Design review of a minibinder against a Propionibacteriaceae pyridoxamine 5'-phosphate oxidase family protein

The starting design was a 74-residue helical minibinder that lay across several strands and a helix of its target, a pyridoxamine 5'-phosphate oxidase family protein. All structures and effects described here were computed and may not reflect real binding.

Target: MGTGHFITLSEEECLELLSTRSAGRLAWTLDDDIELMPVTHQVVGHSLVMRIAPNAPMAHIEVGQRIAFEVDELDEATRTGWDVVAHGTVQSMNSYSDDAAAVAAGAPKLTWAPGVRRNVMTISITSLSGRAVSSDEPDDQ

Starting design: MSREEREKKEEVIERLKRILVEAGRPGTYMIVKRAIEENDREKIEKVKRRLEGIKDDDPAAKKAIELLEEVLAL

Here is the predicted structure of the unmutated complex.
Amino acid sequence: MGTGHFITLSEEECLELLSTRSAGRLAWTLDDDIELMPVTHQVVGHSLVMRIAPNAPMAHIEVGQRIAFEVDELDEATRTGWDVVAHGTVQSMNSYSDDAAAVAAGAPKLTWAPGVRRNVMTISITSLSGRAVSSDEPDDQ
Amino acid sequence: MSREEREKKEEVIERLKRILVEAGRPGTYMIVKRAIEENDREKIEKVKRRLEGIKDDDPAAKKAIELLEEVLAL
Repeated sequence: MGTGHFITLSEEECLELLSTRSAGRLAWTLDDDIELMPVTHQVVGHSLVMRIAPNAPMAHIEVGQRIAFEVDELDEATRTGWDVVAHGTVQSMNSYSDDAAAVAAGAPKLTWAPGVRRNVMTISITSLSGRAVSSDEPDDQ
Repeated sequence: MSREEREKKEEVIERLKRILVEAGRPGTYMIVKRAIEENDREKIEKVKRRLEGIKDDDPAAKKAIELLEEVLAL
């Protein structure tokens, strides 16, 4: 019988792990409830960047609002896994359409279609915590 | 630990990062990195055995095994 163990990750290691995935779970408050939704993300410096459809539930999130964001992964082949939670504050929520902005400015069309407008939410990360875990199960039991 | 051993471990950790993270195994990398830094030879051996179980299907596992063997030989 083996036991699992874990290592506590530094904030730098957590940030690196967040960069290895393109999606996670965003949590925020709305009224007296906690909302949780999958969202794609990018890590830019010490910030999370998320592109949000205008009619998505996350469009209700306000600048200055606190959020949590979680990413995890399990590697069954090596019996390892990790999880990271970021806490942060929404810094901006802006609309843009790169294709439409380029066309409106009279530039040649550089992309294949005028884009649907998207909200880009930027979150300043204020803390990171995470763990990597490994199963110690022996090959014989 | 000698200066040469520290330099070898640092080199192996850097190469393991490229190999394992690019192969989609960043969690495995974090575990082995810490095991090498802490000189936890038992953990290094366990991860090596897990990688041996997949080496025929994962070329990154073969390269990682070789690097772990270099550290274990120190």

On the binder's second helix, P26 and M30 rested against the target helix around L17, I31 covered target T80 and A132 to S134, and K33 and R34 paired with target E13. From the third helix, K43, K46 and R50 reached target H5, T78 and the stretch from S134 to E137. Each mutant was compared with the reference, the best design up to that point.

The first mutant combined K to Q at position 17, I to P at 31 and R to K at 50, and was predicted to be strongly destabilizing for binding. The binder docked differently: Q17 left target E16 for T80, S134 and S135, K50 paired with E16 instead, and P31 made no lasting contact. Proline may have disturbed the second helix, though its effect was not isolated.

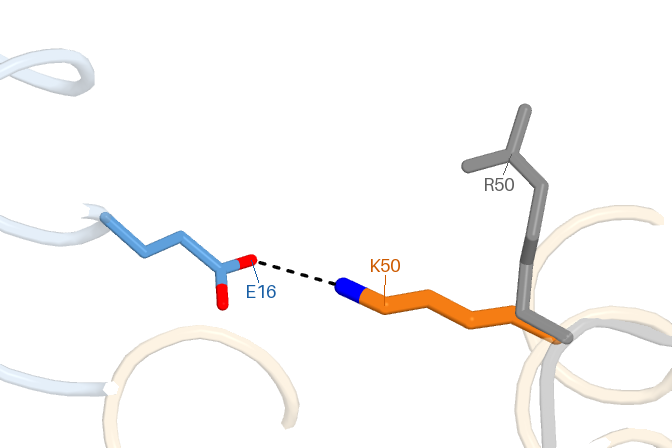
R to K at 50 near target E16, with the old binder laid onto the new pose, the old side chain gray, the new one orange and the target blue. Here and below, any dashes link polar atoms that lie close in one sampled model; only those that persist from model to model count as bonds in the text.

With R to Y at position 50 and L to I at 51, the modelled complex held about as well as before. Y50 kept the packing on target T78 and R79 and hydrogen-bonded to R79, but gave up arginine's backbone bonds. Relief of repulsion from R79 may have offset that loss. Position 51 only grazed T78 either way, and neither substitution was kept.

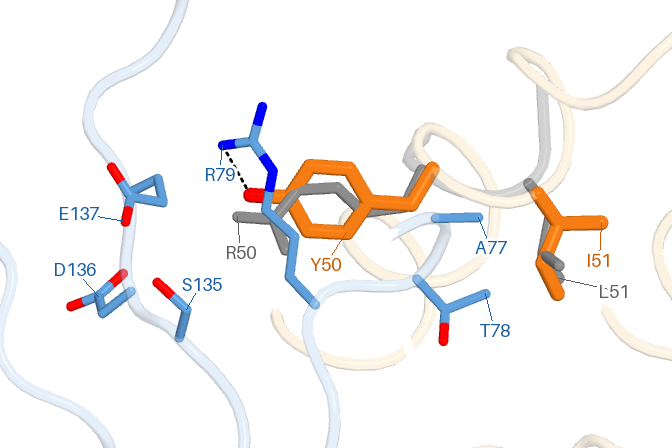
R to Y at 50 and L to I at 51 beside target T78 and R79.

Next came M to L at position 30, K to E at 33 and K to R at 43, which were predicted to reduce binding sharply. No reliable pose emerged. M30 had packed on target L9, E13 and L17, and K43 had bonded to H5 and S134. Turning K33 from a partner of target E13 into a like charge was one plausible cause.

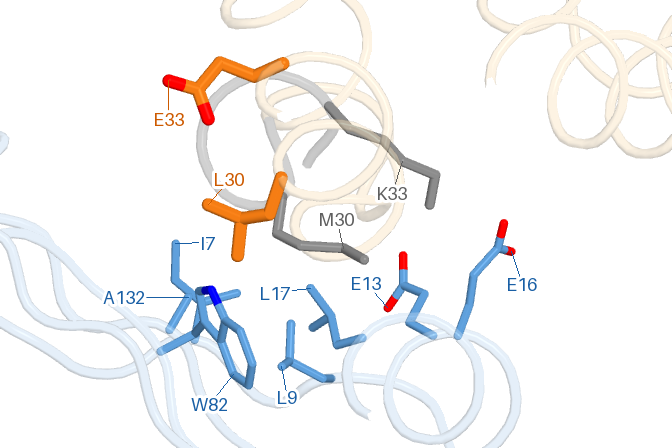
M to L at 30 and K to E at 33 near target L9, E13 and L17.

After P to M at position 26, K to R at 43 and R to K at 50, the predicted interface was far less stable. The binder could not be placed with confidence. Two substitutions preserved charge, while the other replaced a compact ring against target L17 and T20 with a long, flexible chain, making it the likeliest suspect.

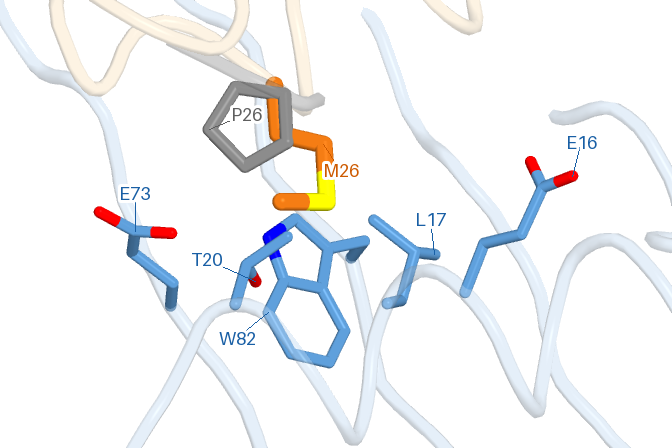
P to M at 26 near target L17 and T20, with the mutant laid onto the earlier pose.

Substituting N to D at position 39 and K to I at 46 gave a predicted tighter binder, which became the reference. Loop position 39 had no stable target contact before or after, and I46 merely brushed target S135 and D136, where K46 had formed a salt bridge with D136. These contacts did not explain the gain.

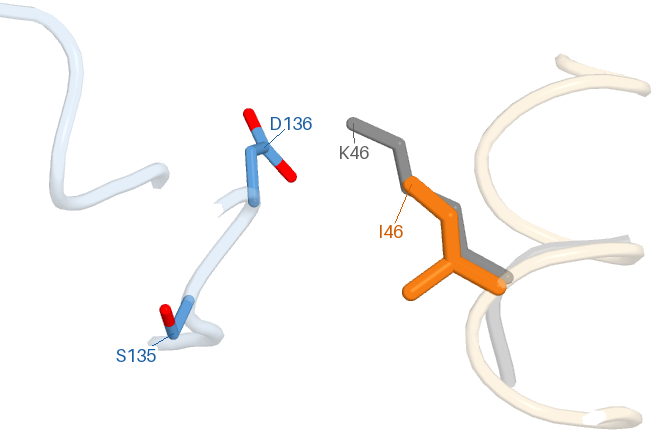
K to I at 46 beside target S135 and D136.

The mutant with I to F at position 31 and R to Y at 50 was expected to bind much less strongly. F31 left target T80 and reached H5 and F6, while Y50 lost arginine's backbone bonds and its salt bridge to target D139. The pose shifted, breaking the binder's K17 and R25 salt bridges. Since Y50 had been tolerated earlier, the bulk of F31 seemed the more likely cause.

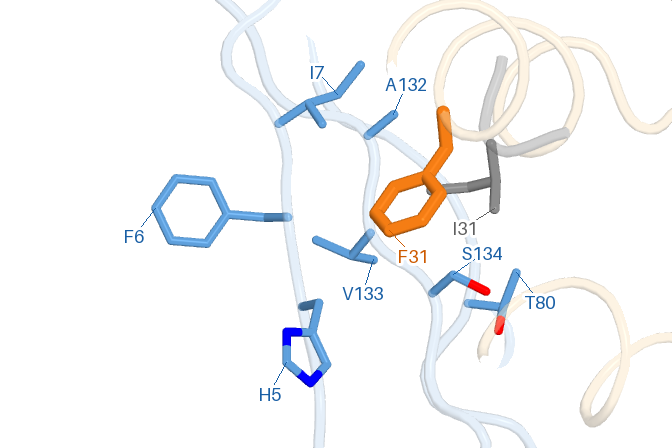
I to F at 31 among target H5, F6, I7, T80 and A132 to S134.

Pairing R to V at position 34 with R to Y at 50 was modelled as severely destabilizing. No dependable pose was found. R34 had packed on target I7, bonded to the T8 backbone and paired with E13. A short, nonpolar valine could supply neither polar link, which may have compounded the losses at 50.

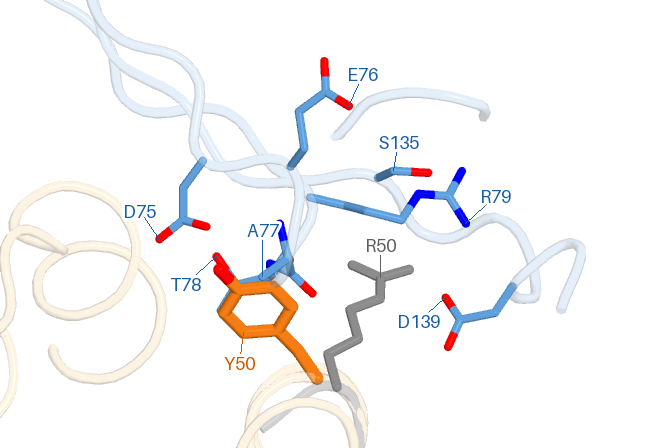
R to Y at 50 near target T78, R79 and D139, with the mutant laid onto the earlier pose.

Owing to G to R at position 24 and P to K at 26, the predicted complex weakened greatly. R24 gained a salt bridge with target E73 but sat near the like charge of target R21. K26 still touched L17 and T20, yet the binder's K17 and R34 lost their salt bridges. The original glycine and proline may have shaped the turn into the second helix.

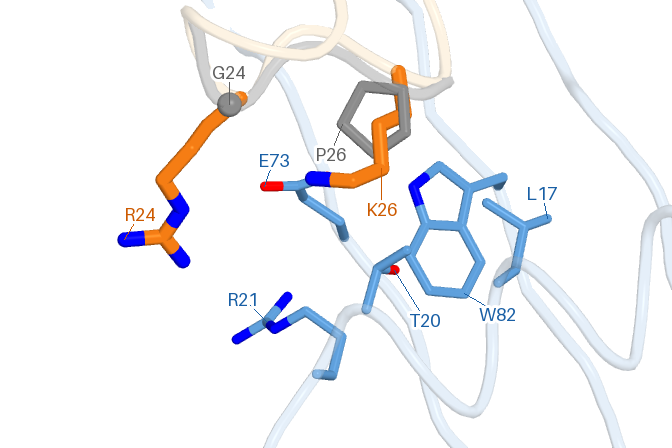
G to R at 24 and P to K at 26 near target L17, T20, R21 and E73.

K to R at position 43 and R to K at 50 then returned as a pair, and the prediction was enhanced binding. R43 kept the salt bridge to target D136 and traded a bond to S134 for packing and a hydrogen bond on H5. K50 picked up S134 and held the T78 and S135 backbones, though it lost E137 and D139. Both were carried forward. Their success cast further suspicion on M26 in the earlier triple mutant, although the background had changed.

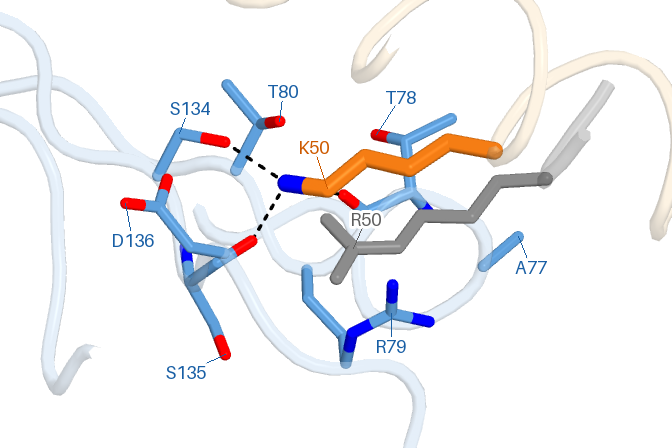
R to K at 50 among target T78, R79, S134 and S135.

The interface after P to Y at position 26 and I to K at 31 was predicted to be much less stable. The model settled on no trustworthy pose. Tyrosine may have crowded target L17 and T20, and lysine would have put a charge where isoleucine had packed against target H5, I7, A132 and S134.

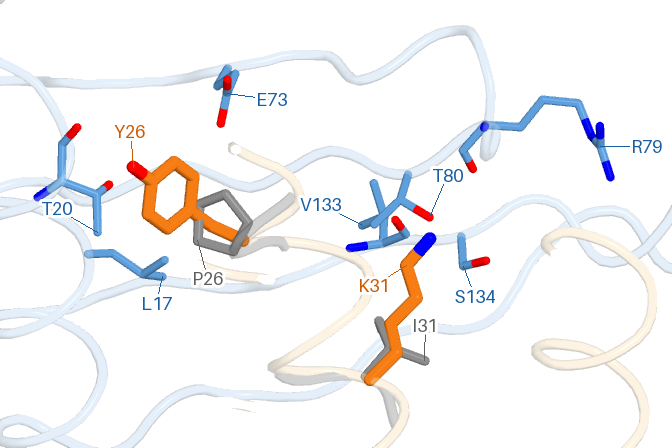
P to Y at 26 and I to K at 31 near target L17, T20 and S134, with the mutant laid onto the earlier pose.

The next mutant carried I to L at position 31, V to E at 47 and G to E at 53, and was computed to bind more tightly. L31 left target H5 and added T80 and V133 to its packing. Where positions 47 and 53 had made no consistent contact, E47 hydrogen-bonded to target S134 and E53 paired with R79, perhaps easing the repulsion between R79 and binder K50. All three entered the reference, with their separate contributions unknown.

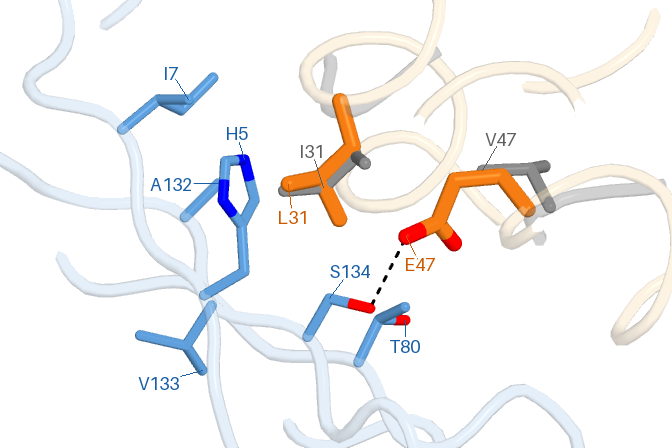
I to L at 31 and V to E at 47 near target I7, T80 and A132 to S134.

With M to I at position 30, L to F at 31 and K to Y at 33, the binder was predicted to bind less strongly. I30 kept methionine's partners, but F31 again swapped target T80 for H5, and Y33 only skimmed target E13. The lost salt bridge or the larger ring at 31 could have been responsible.

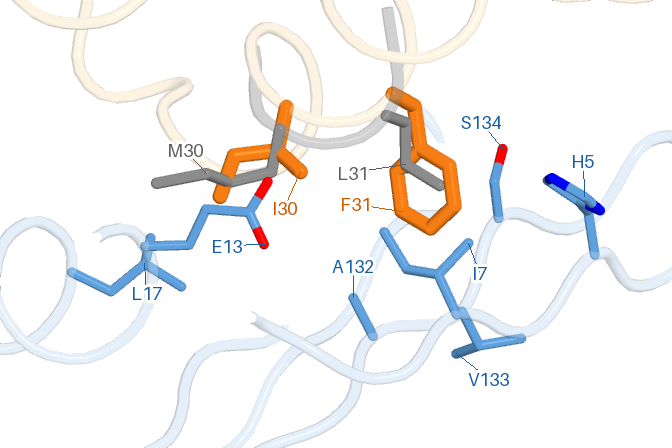
M to I at 30 and L to F at 31 near target H5, I7, E13 and L17.

Combining K to Y at position 33, R to F at 34 and I to Q at 46 was heavily destabilizing in the model. The binder took another pose, with Y33 on target D75, T78 and T80, F34 around E73 and W82, and Q46 out of contact after leaving D136. Removing both positive partners of target E13 probably released the second helix.

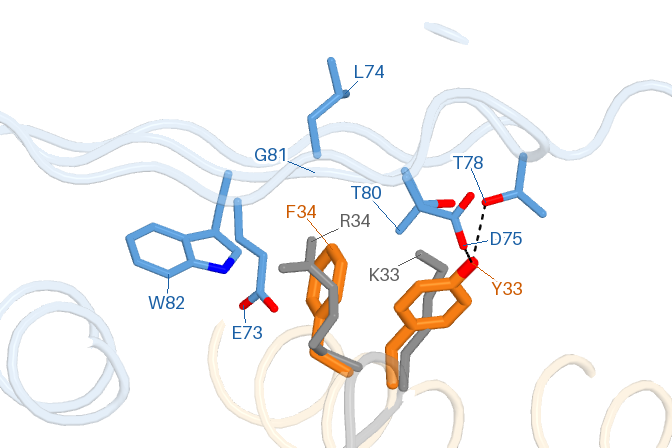
K to Y at 33 and R to F at 34 near target D75, T80 and W82, with the old binder laid onto the new pose.

Following R to S at position 43 and K to Q at 50, the computed complex weakened. S43 still touched target H5 but lost the D136 salt bridge. Q50 kept only the bond to the S135 backbone, dropping those to T78, R79 and S134. Long, positive side chains appeared to serve this region better, despite the nearby target R79.

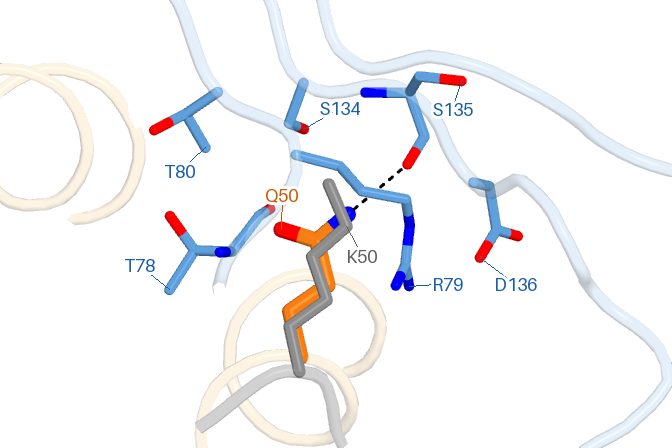
K to Q at 50 among target T78, R79, S134 and S135.

M to Y at position 30 was tried with L to F at 31, and the prediction was greatly reduced binding. Y30 retained the packing on target L9, E13 and L17 and added a hydrogen bond to E16, while F31 moved off T80 toward H5 and F6. Contacts remained plentiful and did not explain the drop, though adjacent aromatic rings may have fitted poorly.

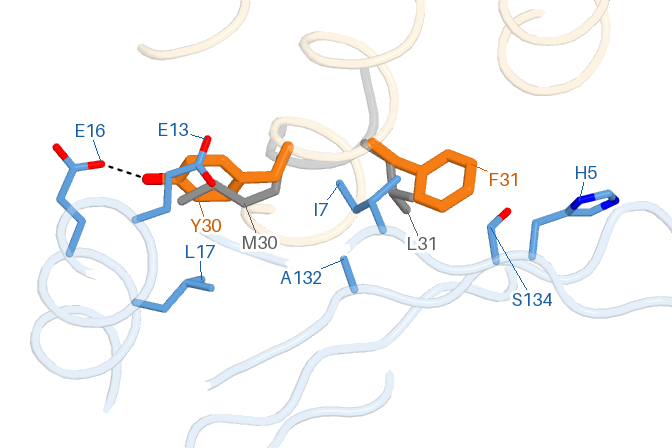
M to Y at 30 and L to F at 31 near target H5, I7, E16 and L17.

After R to I at position 34 and R to E at 49, the modelled interface was less stable. I34 kept the packing on target I7 but lost the T8 backbone bond and the E13 salt bridge. Position 49 stayed clear of the target, so the missing polar links at 34 were the likelier cause.

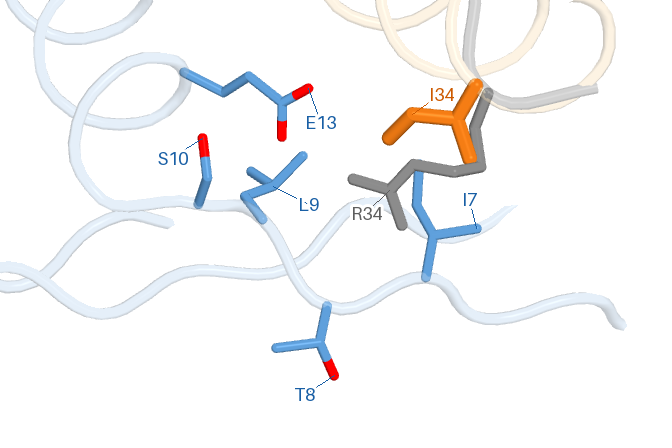
R to I at 34 beside target I7, T8 and E13.

Substituting Y to F at position 29, R to E at 43 and E to K at 47 gave a predicted looser binder. Position 29 had no persistent target contact in either form. E43 placed a negative charge beside target D136, and although K47 paired with D136 and kept the S134 bond, that apparently did not compensate. Binder L31 also lost its packing on V133 and S134.

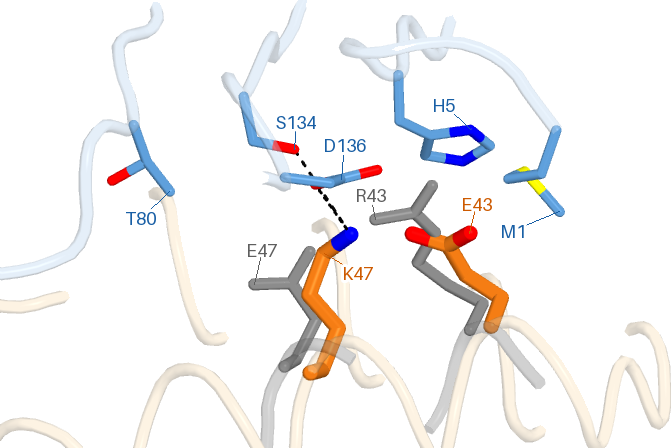
R to E at 43 and E to K at 47 near target H5, S134 and D136.

The best design overall carried L31, D39, R43, I46, E47, K50 and E53. It was predicted to bind far better than the start, with a confidently modelled interface.

Final design: MSREEREKKEEVIERLKRILVEAGRPGTYMLVKRAIEEDDRERIEIEKRKLEEIKDDDPAAKKAIELLEEVLAL

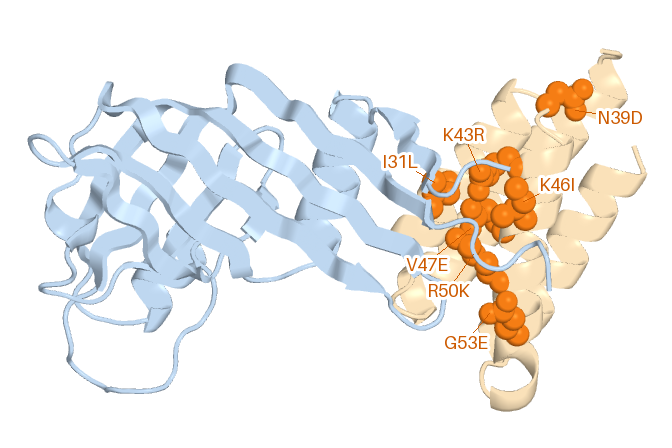
The final complex, with the target pale blue, the binder pale orange and side chains that differ from the start as orange spheres.

Against this target, the predictions favored a compact nonpolar center on the binder's second helix: proline at 26 against target L17 and T20, methionine at 30 on L9, E13 and L17, and leucine or isoleucine at 31 over I7 and A132 to S134. Beside it, they favored K33 and R34 facing target E13, with arginine also reaching the T8 backbone. On the third helix, the preferred set was a positive residue at 43 near target H5 and D136, lysine at 50 bonding to the T78 and S135 backbones, and glutamates at 47 and 53 for S134 and R79. The salt bridge from position 46 was dispensable.

The predictions argued against replacing P26, putting phenylalanine, proline or lysine at 31, removing the positive charges at 33 and 34, and placing an acid at 43. Every mutant changed several positions, so these preferences remained inferences from combinations.